Client: The target is a short chain dehydrogenase from Paenibacillus, possibly a single domain of it: MDEAMMVVSTGHGEAGKNFVDVLLKRGFAVVVLVHSEEEGEQLQSLGAVTVRYIQEMADRNQLPLEFVVKNAFVFENSLPQCCQDIELCRSLCPQQLYVVSSNRAPVGLVYKGLGATYVIHSRSGDVSFLL

The starting design is an 85-residue minibinder: GLKELLAVVKEAAKTSKNKEELEYLIGIIETILTYRSKGPRAQKDPEYQFAVRTFRAVLPALFEMLRDDGATGYGPGKTFDHYFN

Predicted complex (target, then binder):
């Protein structure tokens, strides 16, 4: 079973989309979980990325298990959404679960408590240094 | 208990610099209380289970937010069971 990098929600702005582009250019297998068709279509234009819609996964109670998730990256949109995204990612048993957040430190405690391995506080959202 | 904590968090949210975070927590607590009023069968619902897990995770952050707002009497020495029950 092949390993893949997972990105959940591209967050606000371009940070998540840019990170997916970096992953693809460096040759990683990438799966992206998105909340909307618009977000999914934008990501499909970047290259050979597997896109899954979170609503469909929840409705069918099915997860894409064709691969082992190596690292998962959740790009925070909001506290409520990020908590739900972490819950979904945790159920996929990633080796490492990163949350990319611009929020204050108390929010990071919630994310770690829900299962984030690391919470990266970044105003730019650029986490390419983790690669 | 949860009802007493909810009242505290609602009051804190009126003036807190962490208003959005506290409002989310209010919603989590209200979800737990709503499911409890429906009885034990409703407490098997994944939405309830997630709300409980989130509430447990949030307590340390809640205490830091209340401390940042100048509140006292909430913090170390209190357990999940103290507030949840």
């Amino acid at each position: 079973m092949d390993e893949a990098m997972m990105v959940v929600s591209t967050g606000h702005g371009e940070a998540g989309k840019n990170f997916v582009d970096v992953l693809l250019k460096r040759g990683f297998a990438v799966v992206v979980l998105v909340h909307s068709e618009e977000e999914g279509e934008q990501l499909q234009s970047l290259g050979a990325v597997t896109v899954r819609y979170i609503q469909e996964m929840a409705d069918r109670n099915q997860l894409p298990l064709e691969f082992v998730v190596k690292n998962a990256f959740v790009f925070e949109n909001s506290l409520p959404q990020c908590c739900q995204d972490i819950e979904l990612c945790r159920s996929l048993c990633p080796q490492q679960l990163y949350v990319v957040s611009s929020n204050r430190a108390p929010v990071g405690l919630v994310y770690k408590g829900l299962g984030a391995t690391y919470v990266i506080h970044s105003r730019s959202g650029d986490v390419s240094f983790l690669l | 208990g949860l009802k007493e904590l909810l009242a505290v968090v609602k009051e804190a949210a009126k003036t807190s610099k962490n208003k959005e975070e506290l409002e989310y927590l209010i919603g989590i607590i209200e979800t737990i209380l709503t499911y409890r009023s429906k009885g034990p069968r409703a407490q098997k619902d994944p939405e309830y289970q997630f709300a409980v897990r989130t509430f447990r995770a949030v307590l340390p952050a809640l205490f830091e937010m209340l401390r940042d707002d100048g509140a006292t009497g909430y913090g170390p020495g209190k357990t999940f069971d103290h507030y949840f029950n």

Where do they meet?

Consultant: On a largely helical patch of the target. From binder helix 2, Glu21 rests against target Leu79 and Val107, and Tyr24 against Leu79, Pro80 and Cys83. Binder helix 4 runs from target Cys83, Gln84 and Glu87 across a mostly nonpolar stretch between Pro106 and Leu114. All structures and binding outcomes here are predictions, with no measurements behind them.

Client: Does the first substitution, Y24A, reduce the binder's affinity for the target?

Consultant: Yes, it reduces predicted affinity sharply. Alanine removes the ring covering target Leu79, Pro80 and Cys83, and no reliable binding arrangement emerges. That nonpolar patch probably needs more than a methyl group.

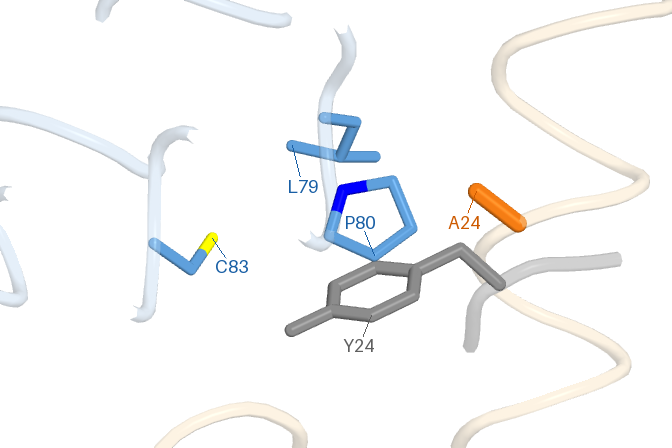
Y24A beside target Leu79, Pro80 and Cys83, with the old side chain gray, the new one orange and target residues blue. Each close-up shows one of several predicted models, with close polar atoms joined by dashes; the text follows the consensus of the predictions, so the two can differ.

Client: R53W would impair recognition of the target. True?

Consultant: True, modelled recognition is badly impaired. Binder Arg53, in helix 4, forms a salt bridge with target Glu87, although it also lies near the positive Arg90. Tryptophan gives up that charge pairing, which may matter here, but the variant's placement is too uncertain to tell.

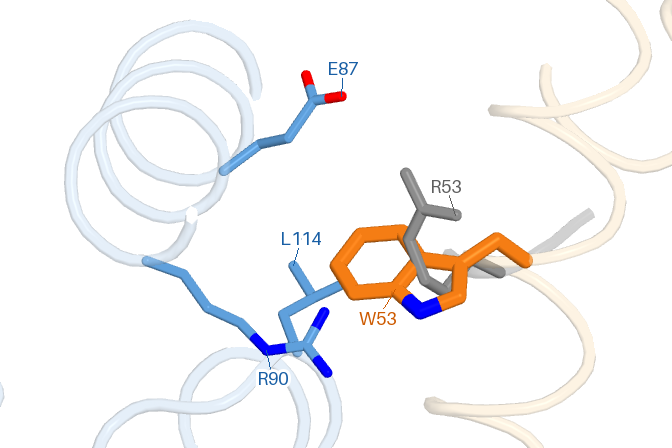
R53W with target Glu87, Arg90 and Leu114.

Client: Evaluate T54K with A57I: better binder, worse binder, or equivalent?

Consultant: A far worse binder, by prediction. In binder helix 4, Thr54 only grazes target Leu114, while Ala57 sits against Gly113 and Leu114. The variant has no dependable fit. Added charge or bulk could be responsible, and this trial cannot separate the substitutions.

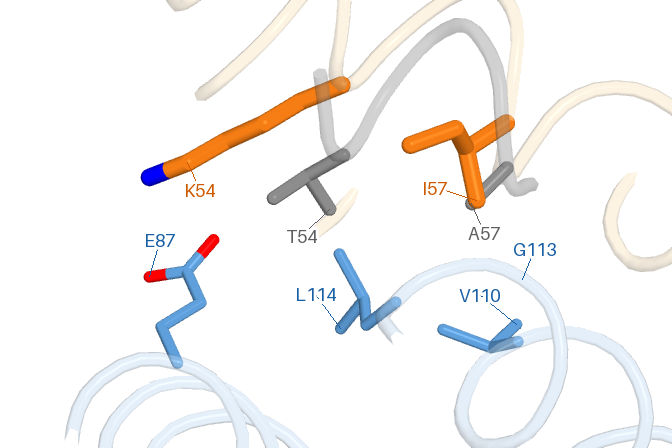
T54K and A57I with target Glu87, Val110, Gly113 and Leu114.

Client: Should I prioritize N18Y when choosing which binders to make?

Consultant: Yes, prioritize it; computed binding rises greatly. Asn18, in a binder loop, makes no lasting target contact, whereas tyrosine lies against target Ala105 and Pro106. Binder Ala57 also gains contact with target Val110. Aromatic rings pair well with proline, so this plausibly extends the interface. The variant becomes the running best.

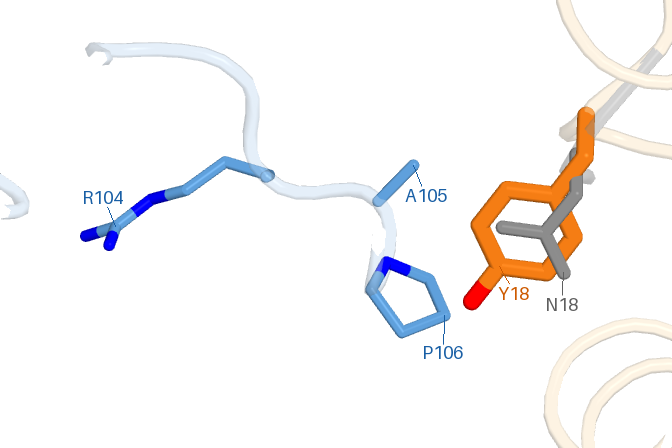
N18Y with target Arg104, Ala105 and Pro106.

Client: What is the expected outcome of adding A61I?

Consultant: Probably diminished binding. Ala61, in binder helix 4, touches target Leu109; isoleucine reaches Pro106, Val107 and Val110 too. The extra contacts don't explain the loss, though a branched side chain may crowd the helix away from the target. Alanine stays.

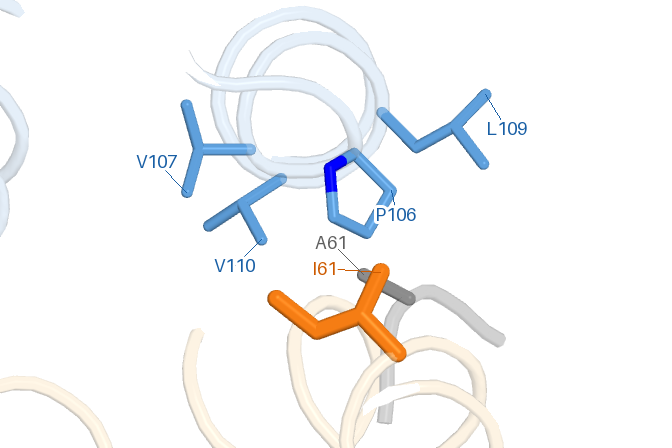
A61I with target Pro106, Val107, Leu109 and Val110.

Client: Assuming the Y24N variant were built, would it beat the running best?

Consultant: Probably not; it is predicted to fall far short. Without binder Tyr24 over target Leu79, Pro80 and Cys83, the complex is poorly defined. Asparagine is larger than alanine, but seems too short and polar to replace the ring.

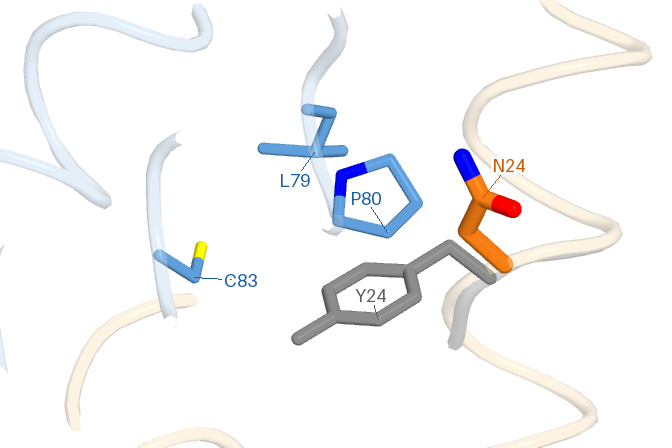
Y24N laid onto the earlier design's pose, with target Leu79, Pro80 and Cys83.

Client: Do R53W and T54V together reduce affinity?

Consultant: No, they raise predicted affinity, and both join Tyr18 in the running best. Binder Trp53 trades the salt bridge for packing against target Ile86, Glu87 and Leu114, and removes the like charge near Arg90. Binder Val54 meets target Cys83 where threonine brushed Leu114, while binder Tyr24 loses its Cys83 contact. Nonpolar coverage may explain the gain. However, R53W alone fares badly in the starting design, so Val54, Tyr18 or both may be what accommodates it.

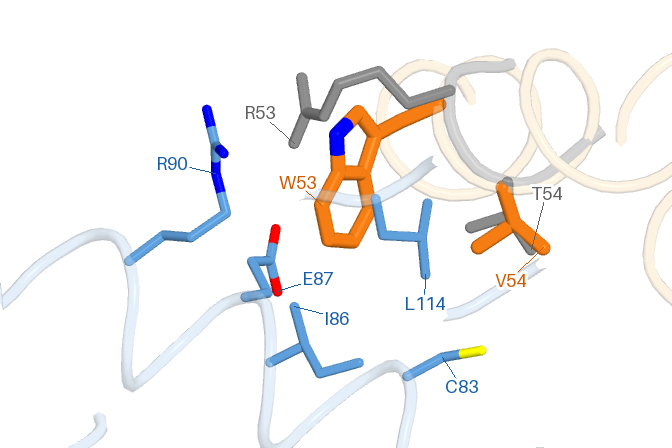
R53W and T54V with target Cys83, Ile86, Glu87, Arg90 and Leu114.

Client: Y24E would impair recognition. True?

Consultant: True, recognition is expected to suffer severely. Binder Tyr24 still covers target Leu79 and Pro80, and with glutamate the binder cannot be placed reliably. Burying a charge against those nonpolar residues would likely be costly, on top of losing the ring.

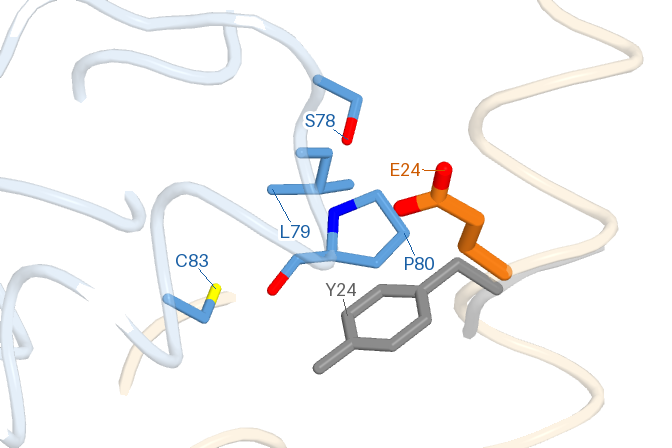
Y24E laid onto the earlier design's pose, with target Ser78, Leu79, Pro80 and Cys83.

Client: Evaluate Y18D with W53K: better, worse, or equivalent?

Consultant: A much worse binder, as modelled, with no trustworthy docking position. The binder loses Tyr18 against target Ala105 and Pro106, and Trp53 against target Ile86, Glu87 and Leu114. Replacing both rings with charges probably strips away too much packing, but neither substitution can take the blame alone.

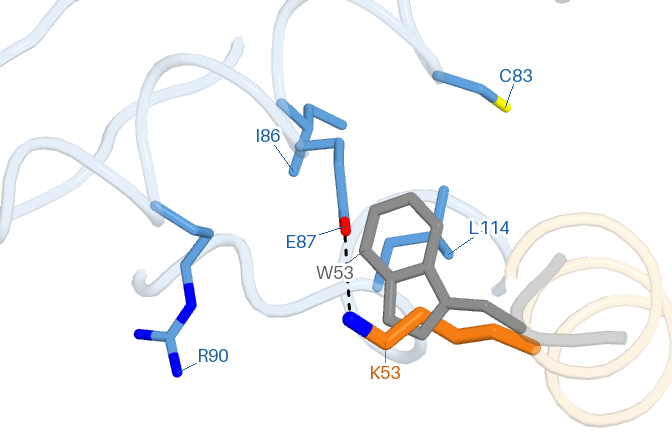
W53K with target Cys83, Ile86, Glu87, Arg90 and Leu114.

Client: Should I prioritize A61I now that the binder carries Trp53 and Val54?

Consultant: No, deprioritize it; predicted binding falls steeply. Binder Ala61 still rests on target Leu109, and this time isoleucine leaves the whole arrangement in doubt. The changes elsewhere on helix 4 apparently make no room for it.

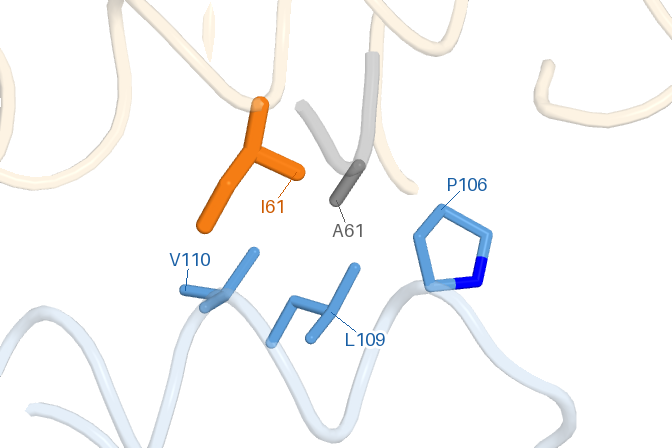
A61I with target Pro106, Leu109 and Val110.

Client: What is the expected binding outcome of V58F?

Consultant: Probably improved binding. Val58, in binder helix 4, scarcely reaches target Val110, whereas phenylalanine settles against both Val110 and Leu79. The ring seems to fill a nonpolar gap between them, outweighing a lost contact between binder Glu21 and target Ala105. Phe58 is carried forward.

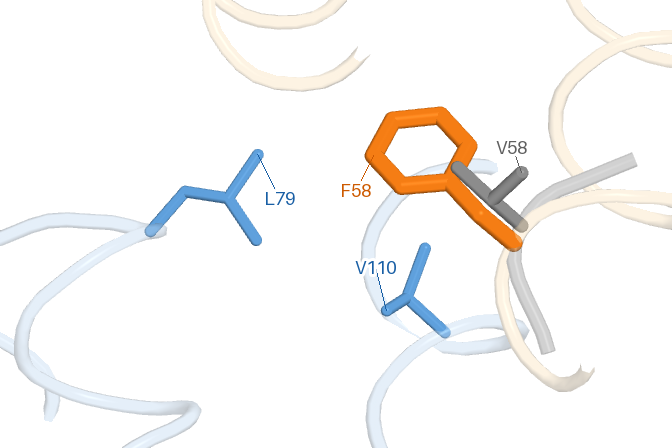
V58F with target Leu79 and Val110.

Client: If the A61Q variant were built, would it beat the running best?

Consultant: Probably not; its computed binding falls far short. Where binder Ala61 touches only target Leu109, glutamine hydrogen-bonds to the backbone of Pro106 and Leu109 and presses against Val107, Leu109 and Val110. Elsewhere, binder Glu21 gains target Ala105 and binder Ala57 gains Val110, but binder Trp53 loses target Ile86 and binder Val54 loses Cys83. The longer side chain may shift the helix, at a cost the hydrogen bonds cannot repay.

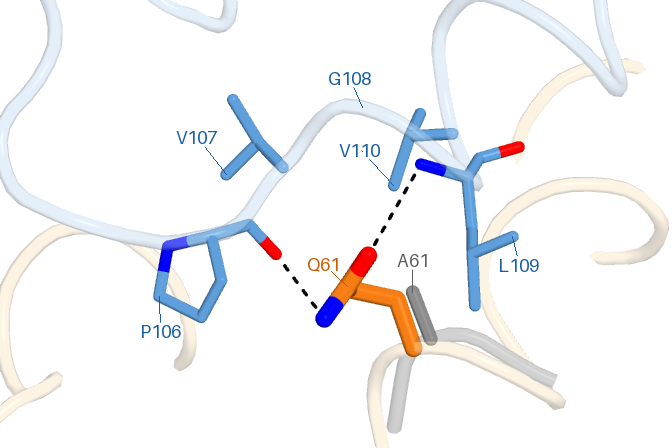
A61Q with target Pro106, Val107, Leu109 and Val110.

Client: Does A42L with W53K reduce affinity?

Consultant: No, predicted affinity stays about as it is. Binder position 42, in helix 3, has no stable target contact with either side chain. Binder Lys53 replaces tryptophan's packing with a salt bridge to target Glu87. Meanwhile binder Val54 moves from target Cys83 to Leu114, and binder Glu21 and Ala57 pick up target Ala105 and Val110, respectively. These exchanges seem to balance, so the running best keeps Ala42 and Trp53.

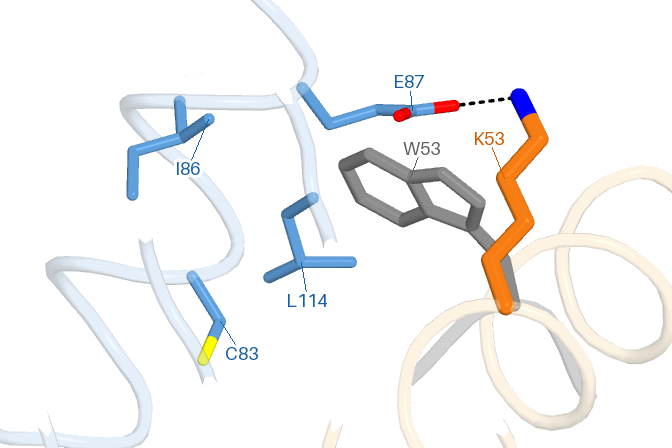
W53K with target Cys83, Ile86, Glu87 and Leu114.

Client: K17W would impair recognition. True?

Consultant: Not true; modelled recognition stays roughly steady. Lys17, in the binder loop, makes a backbone hydrogen bond with target Arg104. Tryptophan leans against Arg104 instead, while binder Ala61 loses touch with target Leu109. It looks like an even trade, and Lys17 stays.

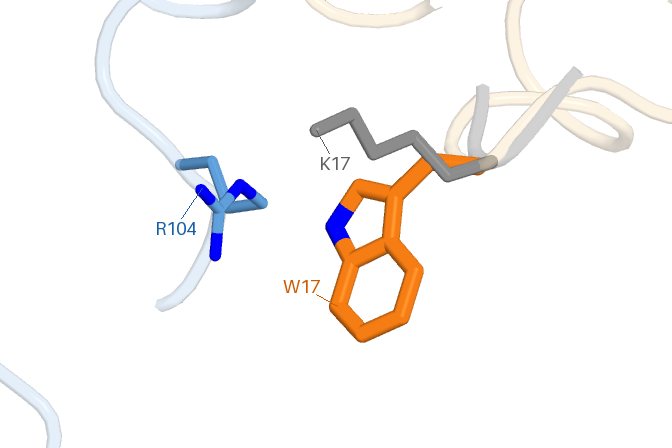
K17W with target Arg104.

Client: Evaluate A57M with A61I: better, worse, or equivalent?

Consultant: Predicted to be a far worse binder. The binder's Ala57 lies against target Gly113 and Leu114, and its Ala61 against Leu109; enlarging both leaves no convincing complex. Crowding is plausible, but A61I is unfavorable by itself, so methionine's own effect is unknown.

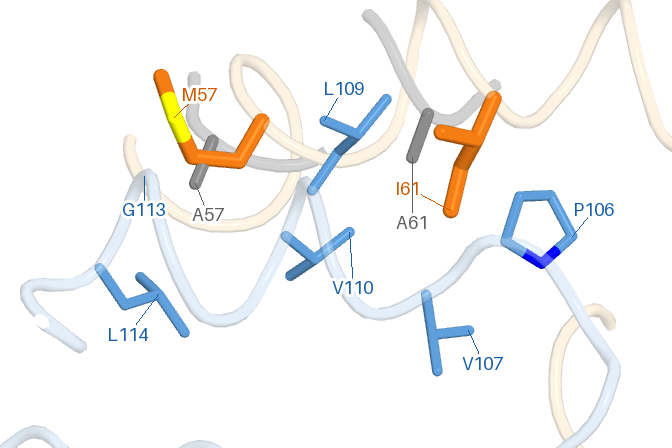
A57M and A61I with target Pro106, Leu109, Val110, Gly113 and Leu114.

Client: Should I prioritize A61F?

Consultant: No, deprioritize it; expected binding drops heavily. A rigid ring replaces the methyl group beside target Leu109, and the binder's position becomes uncertain. Together with isoleucine and glutamine, this suggests a shortage of space, whatever the side chain's polarity.

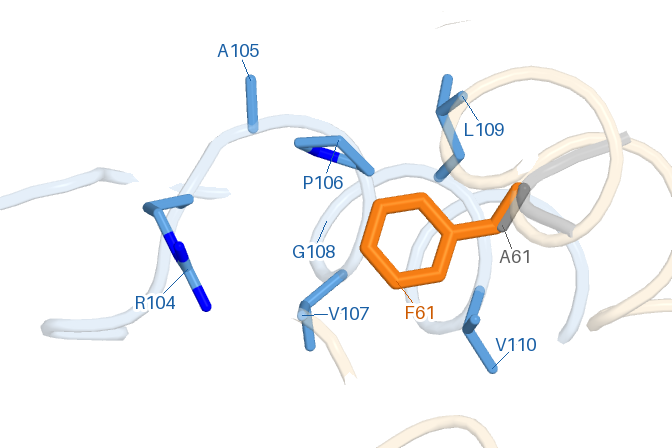
A61F laid onto the earlier design's pose, with target residues Arg104 through Val110.

Client: Which design is best overall?

Consultant: The one carrying N18Y, R53W, T54V and V58F. It is predicted to bind far better than the start, with a confidently modelled interface. Its sequence is: GLKELLAVVKEAAKTSKYKEELEYLIGIIETILTYRSKGPRAQKDPEYQFAVWVFRAFLPALFEMLRDDGATGYGPGKTFDHYFN

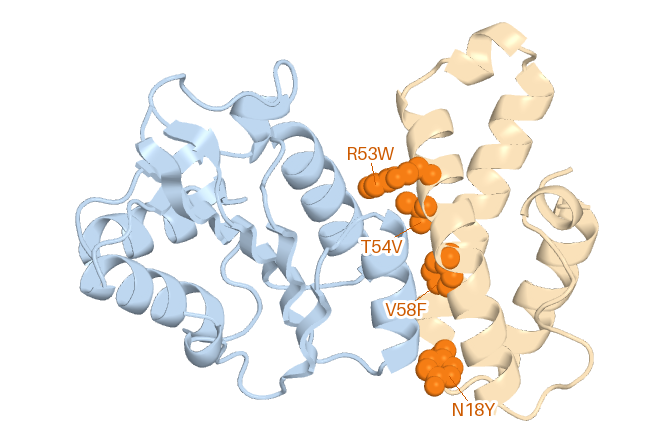
The whole final complex, with the target pale blue, the binder pale orange and side chains that differ from the start as orange spheres.

Client: What does this target want from a binder?

Consultant: The predictions favor aromatic side chains over its nonpolar patches: binder Tyr18 on target Pro106 and neighboring Arg104, binder Tyr24 on Leu79 and Pro80, and binder Phe58 between Leu79 and Val110. They also favor the binder pair Trp53 and Val54 over target Cys83, Ile86, Glu87 and Leu114. Position 53 depends on context, since lysine paired with target Glu87 does about as well in a binder with Phe58 and Leu42. Binder Glu21, Phe50, Glu64 and Met65 also line the interface, but no trial tests them.

The predictions argue against small, polar or charged replacements for Tyr24, and against swapping both Tyr18 and Trp53 for charges. They favor alanine at binder position 61 and, less certainly, at 57, which only changes alongside another substitution. Bulk appears to help where a side chain falls short of the target, as at 58, and to hurt where the helix already sits close, as at 61.